The target is a phage associated protein from Neisseriaceae, possibly a single domain of it, and the starting design is a helical minibinder of 87 residues.

Target: MSSIEQRLDYLEESNEALRMQNHVLATALKGMIRALPAETAQDVVESIQLAFEDALAELDYEDSPNIDLFHDVTYAFFREKQR

Starting design: MSEEEKKRRDRASLRRARRVLDRVFEIVRAIVKDEELYYEISDVLYELEDLLEEAYADPDKGMSAEFAEAFKELAKLYLELAARQAN

The predicted pose of the binder on its target:
């Protein structure tokens, strides 16, 4: 019995699921925004940008340990990292 | 492009957005483990569903402020979700 192979399969599936969580959700949200009429999509993007900036400023003021995470997440959201 | 072509295109786009929203509901159900956060996100998704239905019925109606407010709230909850997943 190869319990190491079973654990590697589990970790690969878990790692795929975690990457899928972030990637699929962000991609789906951006896809929905792009489907909106152009004027609406522009206002939505600006509103999201403001929400991200407000969240980062609040975390910075509070010296939150989540500052770097939020920087990474907000940067990735708008930067389309398809490979 | 005629006004009729614009309405047809906008309705097709809104139908696609509605299908993507259905996927977002499924993704949220699968990945959000915090029960309170799940319901907060779902409430905004239901609001987006209502907005899409209203916009589909009358594509000429300016609804960008309503969509922008809903997505602003969803963006905040998206960041909250990321924080909880990091823990």
């Amino acid at each position: 019995m190869s319990s190491i192979e079973q654990r590697l399969d589990y970790l690969e599936e878990s790692n795929e699921a975690l990457r899928m969580q972030n990637h699929v959700l962000a991609t789906a949200l951006k896809g929905m925004i792009r489907a909106l009429p152009a004027e609406t999509a522009q206002d939505v993007v600006e509103s999201i940008q403001l929400a991200f900036e407000d969240a980062l400023a609040e975390l910075d003021y509070e010296d939150s340990p989540n500052i770097d995470l939020f920087h990474d997440v907000t940067y990735a959201f708008f930067r389309e990292k398809q490979r | 492009m005629s006004e009729e072509e614009k309405k047809r295109r906008d309705r097709a786009s809104l139908r696609r957005a509605r299908r993507v929203l259905d996927r977002v509901f499924e993704i949220v159900r699968a990945i959000v483990k915090d029960e309170e956060l799940y319901y907060e996100i779902s409430d905004v998704l239901y609001e987006l569903e209502d907005l899409l239905e209203e916009a589909y019925a009358d594509p000429d109606k300016g609804m960008s402020a309503e969509f922008a407010e809903a997505f602003k709230e969803l963006a905040k909850l998206y960041l909250e979700l990321a924080a909880r997943q990091a823990n």

Every structure and outcome here is computed by structure prediction, with no binding measured.

The binder lays its first and third helices against a largely helical, hydrophobic surface. Helix 1 runs from target P37, past M32, to Q21. On helix 3, binder F67, F71, Y78 and L79 cover nonpolar side chains, while binder S64 and A68 hydrogen-bond to target D43 and S47.

Round 1. What does E3A/L21I do?

Result: The pair is predicted to be severely damaging, and the binder can no longer be placed reliably. Binder E3 has no lasting target contact, whereas L21 rests against target M32. Isoleucine's branch near the backbone may fit poorly there, though the mutations are not tested separately.

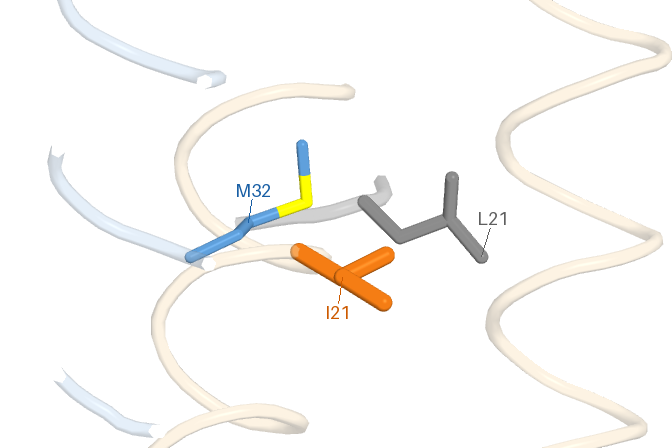
L21I beside target M32, with the old side chain gray, the new one orange and target residues blue. These views use one predicted model apiece and draw its polar contacts as dashes; some don't hold up in repeat predictions, and the text doesn't count them.

Round 2. How does K72R/N87Q fare?

Result: It ranks better and becomes the running best. Arginine keeps the positive charge at binder position 72 and, like lysine, only grazes target S47 and A51. Terminal residue 87 has no stable contact either way, so the contacts leave the gain unexplained.

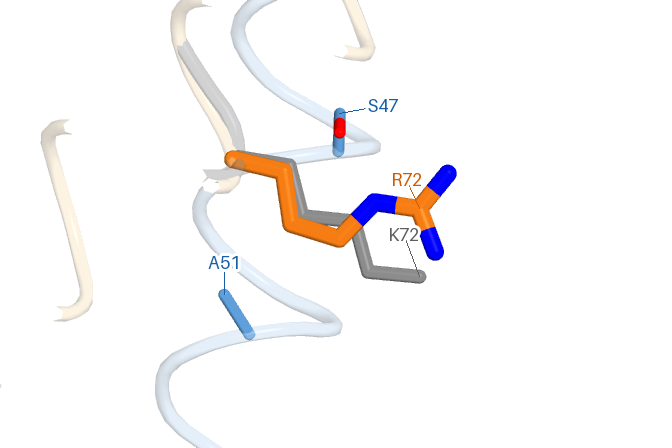
K72R with target S47 and A51.

Round 3. What happens with Y78V/Q85I?

Result: Predicted affinity falls sharply, and no dependable complex emerges. In the running best, binder Y78 spans target L25, A26, V73 and F77, while Q85 touches target L18 and hydrogen-bonds to N22. Valine probably cannot fill the ring's space, and isoleucine has no polar group to replace the amide.

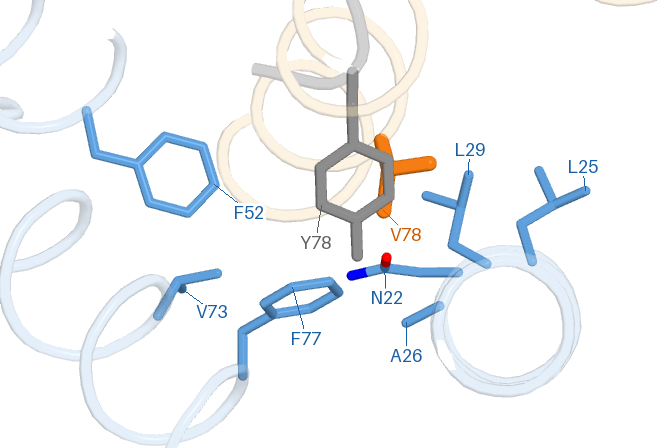
Y78V among target N22, L25, A26, L29, F52, V73 and F77.

Round 4. What about V20G/Q85L?

Result: The pair is predicted to be tolerated, ranking about level with the running best, which stays. Glycine nearly gives up binder position 20's contact with target M32. Leucine at 85 lies against target N22 without the hydrogen bond. Both interactions look dispensable, although new contacts, such as binder Y78 with target F52, may compensate.

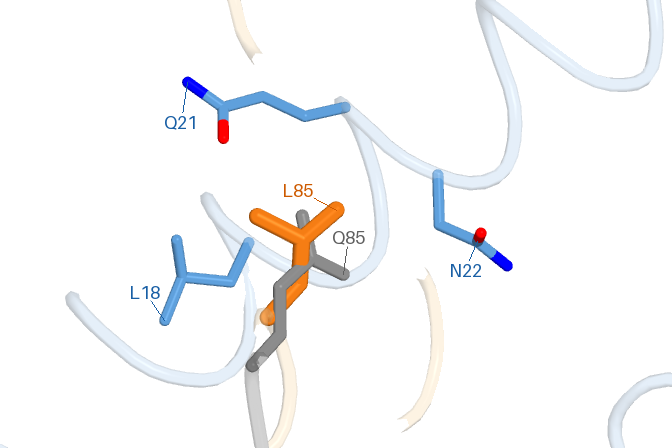
Q85L with target L18, Q21 and N22.

Round 5. Where does S13N/F67W lead?

Result: The ranking is essentially unchanged, and neither mutation is kept. Tryptophan at binder position 67 retains target L36 and T40 and also reaches M32, suggesting room for a larger ring. Meanwhile, binder residues 10, 13 and 14 lose target P37, which may offset any gain.

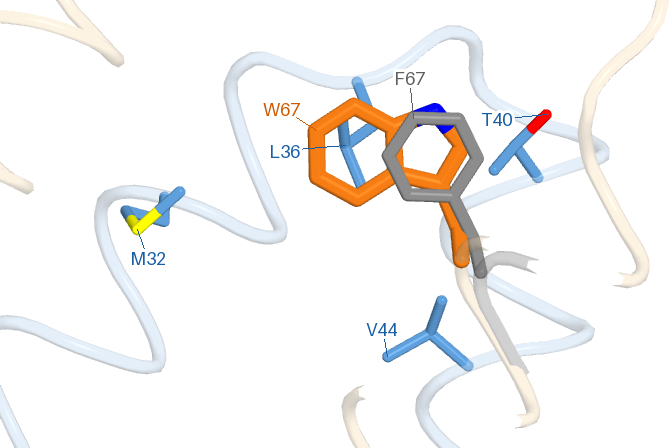
F67W with target M32, L36, T40 and V44.

Round 6. How does S13Y/I31W/A82V/Q85S compare?

Result: It is predicted to bind far more weakly. Binder Y13 still meets target P37, and S85 keeps the bond to target N22 but loses L18. Binder W31 holds target Q21 but loses L25, while V82 adds target N22 and L69 to its contact with V73. The extra bulk may strain the fit, but no single cause stands out.

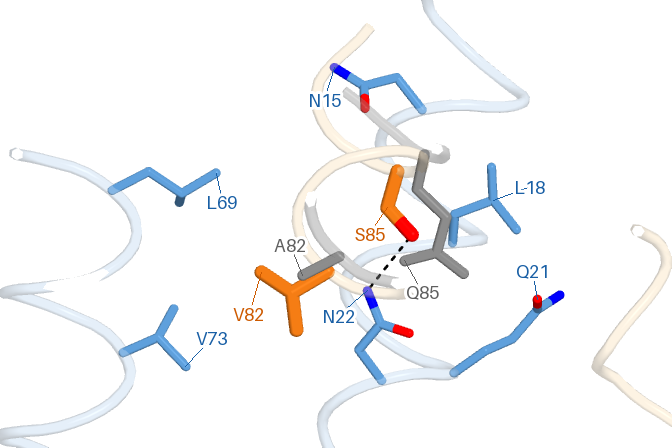
A82V and Q85S with target N15, L18, Q21, N22, L69 and V73.

Round 7. What is the effect of A75V/Q85N?

Result: The combination is computed to be strongly unfavorable. Both positions keep their partners: target I48 and F52 for binder 75, and target L18 and N22 for 85. Elsewhere on helix 3, S64 loses target D43 and A83 loses target F70. Valine may be too bulky for alanine's spot and nudge the helix.

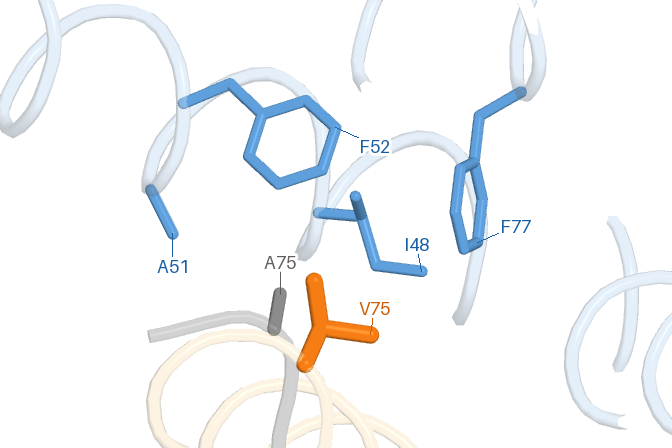
A75V with target I48, A51, F52 and F77.

Round 8. What comes of A17S/L52Q/A68P/L81V?

Result: It ranks much worse. Binder residue 17 stays against target A35, and 52 and 81 remain marginal contacts. Binder P68 keeps the backbone bond to target S47, but proline tends to distort helices. That could explain why binder S64 loses target D43 and Q85 loses its bond to target N22, though the other mutations may contribute.

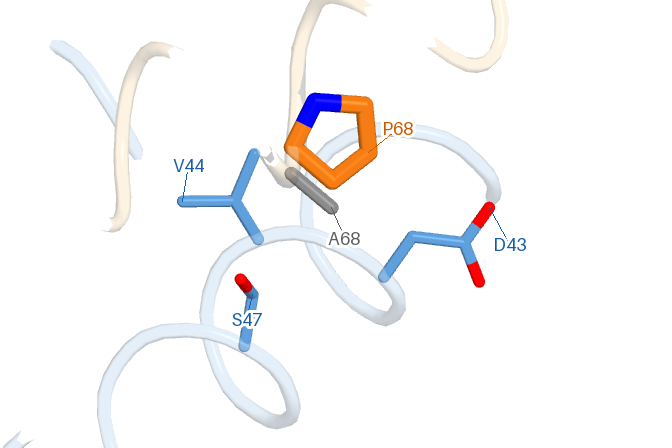
A68P with target D43, V44 and S47.

Round 9. How does the design respond to F67N/A82F?

Result: Predicted affinity drops steeply, leaving no trustworthy binding arrangement. Asparagine replaces the binder ring that covers target L36 and T40 with a small polar group. Phenylalanine puts a large ring where alanine sits against target V73. Lost hydrophobic cover and crowding are both plausible.

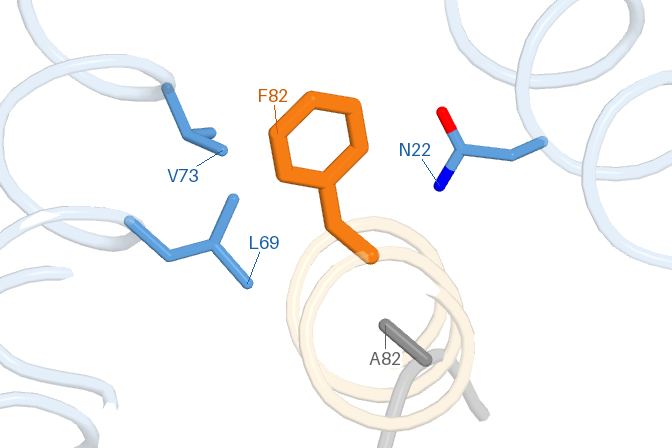
A82F with target N22, L69 and V73.

Round 10. What does L14W/V24W bring to helix 1?

Result: The pair is predicted to be highly damaging. Binder W14 extends from target P37 to L36 and T40, and W24 adds a hydrogen bond to the backbone of target A28. Yet binder I27, I31 and Y78 all lose target L25. The big rings may gain their contacts by displacing neighbors.

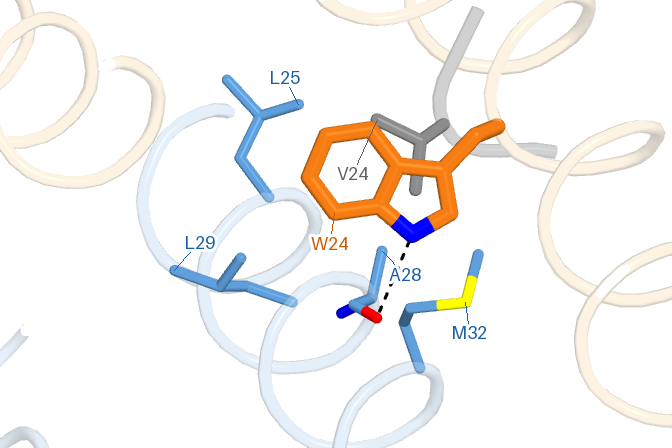
V24W with target L25, A28, L29 and M32.

Round 11. What follows from Y78I/A83L?

Result: Much weaker binding is predicted. Isoleucine at binder position 78 keeps target L25 and picks up L29, but gives up A26, V73 and F77. Binder L83 adds target L69 alongside F70. As with valine, a smaller side chain at 78 seems unable to bridge the target's helices.

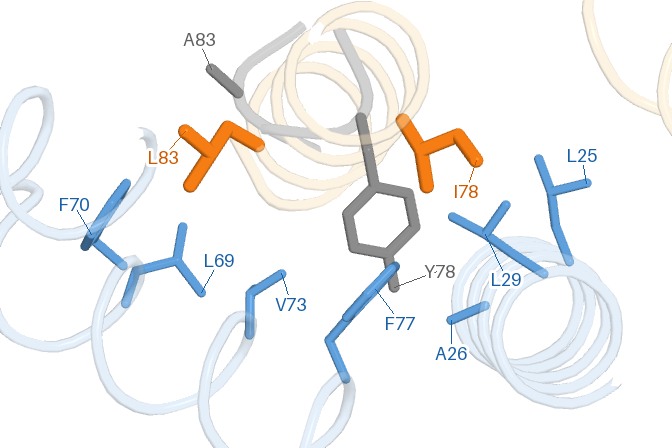
Y78I and A83L with target L25, A26, L29, L69, F70, V73 and F77.

Round 12. How does I31G/A68F/L79F/A83P do?

Result: It ranks far worse, with the binder's placement uncertain. Glycine removes the side chain touching target Q21 and L25. Rings replace binder A68, beside target D43, and L79, nestled among target F52, F70, V73 and T74. Proline enters helix 3 next to target F70. Any of these could disturb the fit.

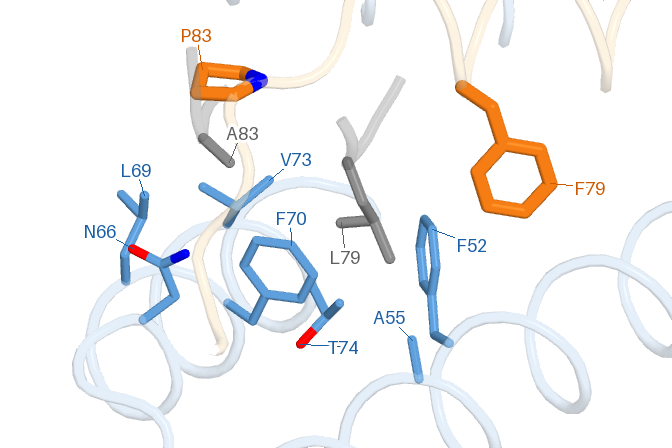
L79F and A83P, overlaid on the earlier design's pose, with target F52, A55, N66, L69, F70, V73 and T74.

Round 13. What happens with F67V/F71L/L74R/L81M?

Result: The set is computed to be very unfavorable and yields no convincing complex. It shrinks both F67 and F71, the latter normally covering target M32, I33, V44 and I48. It also puts a charge where binder L74 meets target L29. These changes to hydrophobic contacts probably matter more than peripheral position 81.

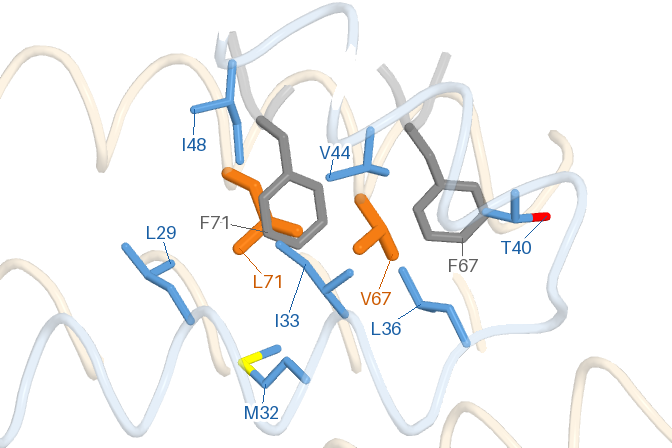
F71L and F67V with target L29, M32, I33, L36, T40, V44 and I48.

Round 14. What about L48N/F71Y/Y78F/A82N?

Result: Predicted affinity falls a long way, and the model settles on no reliable arrangement. Binder position 71 gains a hydroxyl in nonpolar surroundings, while 78 loses one. Asparagines replace binder L48, which skims target M32, and A82, beside target V73. Burying unpartnered polar groups is one possible cost.

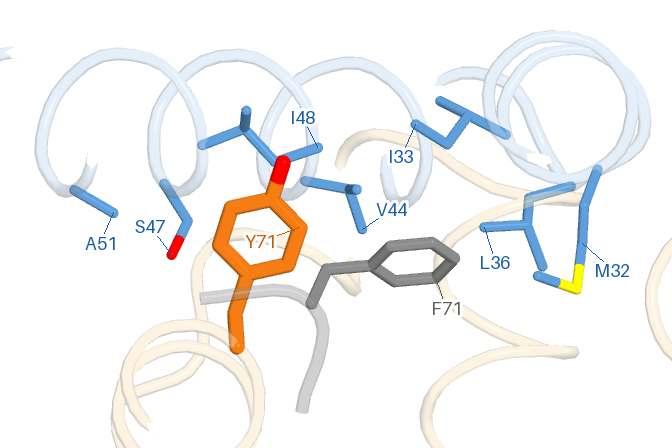
F71Y, overlaid on the earlier design's pose, with target M32, I33, L36, V44, S47, I48 and A51.

Round 15. How does L14Y/V20A/G62N/K76E fare?

Result: The set is predicted to be advantageous and becomes the running best, carrying K72R/N87Q with it. Binder Y14 touches target L36 as well as P37, and A20 retains target M32. Binder N62 has no lasting contact, E76 just brushes target A51, and Y78 gains a hydrogen bond to the backbone of target N22. These additions may help, but no mutation can be credited alone.

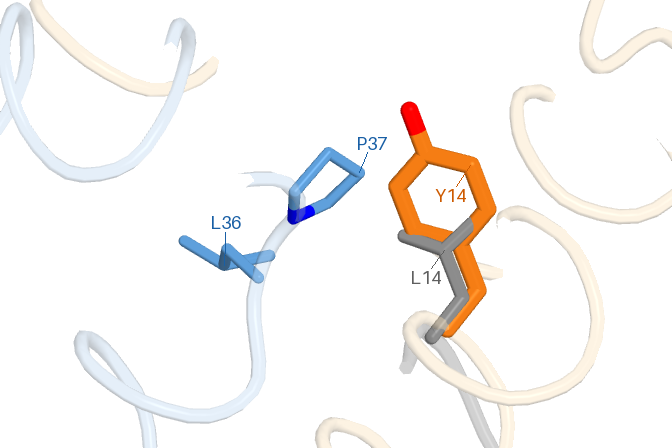
L14Y with target L36 and P37.

Round 16. What is the effect of A20I/A68S/L79Y/L81Y?

Result: It ranks far below the new running best. Binder I20 adds target G31 and Y81 settles against target N22 and L25, but S68 loses the backbone bond to target S47. Binder Y79 trades target F52 for L69, F71 loses target I48, and R72 loses a salt bridge to target D54. The larger side chains may shift helix 3.

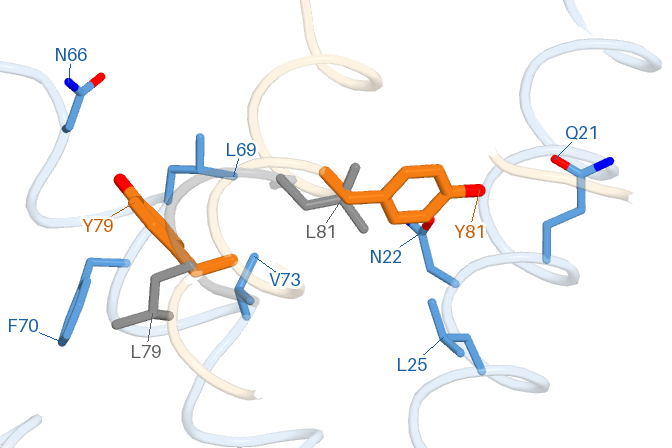
L79Y and L81Y with target Q21, N22, L25, N66, L69, F70 and V73.

Round 17. Where does Y78F/Q85M lead?

Result: This variant is predicted to bind much more weakly. Binder F78 loses target F77 and the bond to target N22's backbone. Binder M85 touches target L18 and Q21 but also lacks a bond to N22. Since Q85L was tolerated earlier, the missing tyrosine hydroxyl is the likelier cause, though it is not isolated.

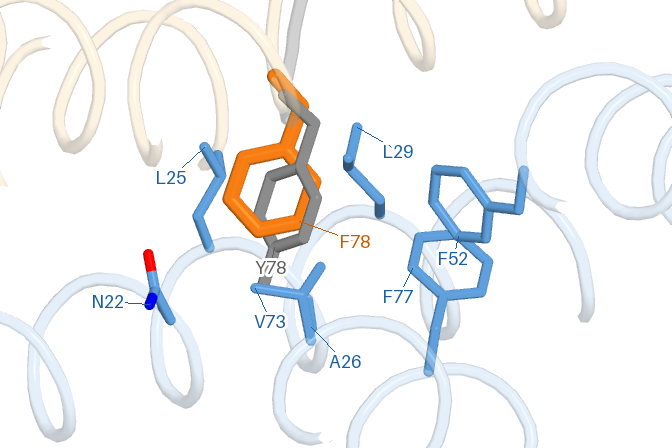
Y78F among target N22, L25, A26, L29, F52, V73 and F77.

The best design overall comes from round 15 and carries L14Y/V20A/G62N/K72R/K76E/N87Q. It ranks far better than the start, with a confidently predicted interface.

Final design: MSEEEKKRRDRASYRRARRALDRVFEIVRAIVKDEELYYEISDVLYELEDLLEEAYADPDKNMSAEFAEAFRELAELYLELAARQAQ

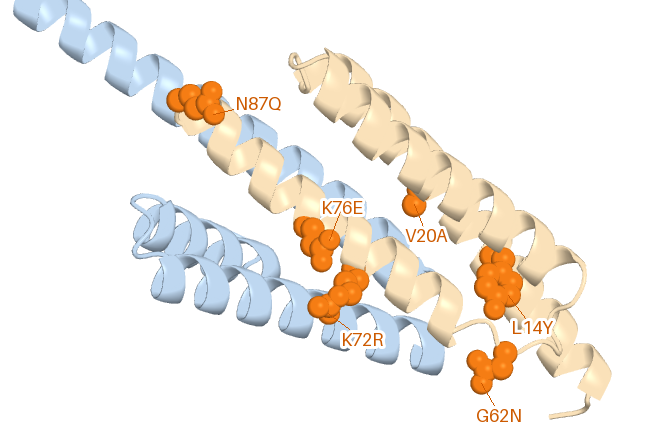
The final complex, with the target pale blue, the binder pale orange and side chains that differ from the start as orange spheres.

The predictions favor a hydrophobic helix 3 with well-placed rings: phenylalanine or tryptophan at binder 67 over target L36 and T40, phenylalanine at 71 against target M32, I33, V44 and I48, and tyrosine at 78 spanning target L25 to F77. Around these, they favor leucines at 74 and 79 and small alanines at 68, 75, 82 and 83. At the polar edge, the best design pairs binder S64 with target T40, R72 with target D54 and Q85 with target N22, though that last bond appears optional.

On helix 1, they favor aliphatic side chains at 21, 24, 27 and 31 along the target's L25 to M32 stretch, accept a small residue at 20, and accommodate tyrosine at 14 beside target L36 and P37. Since mutations always came in groups, the warnings are inferences: avoid shrinking the rings, enlarging snug positions, placing polar groups against hydrophobic patches or putting proline in helix 3.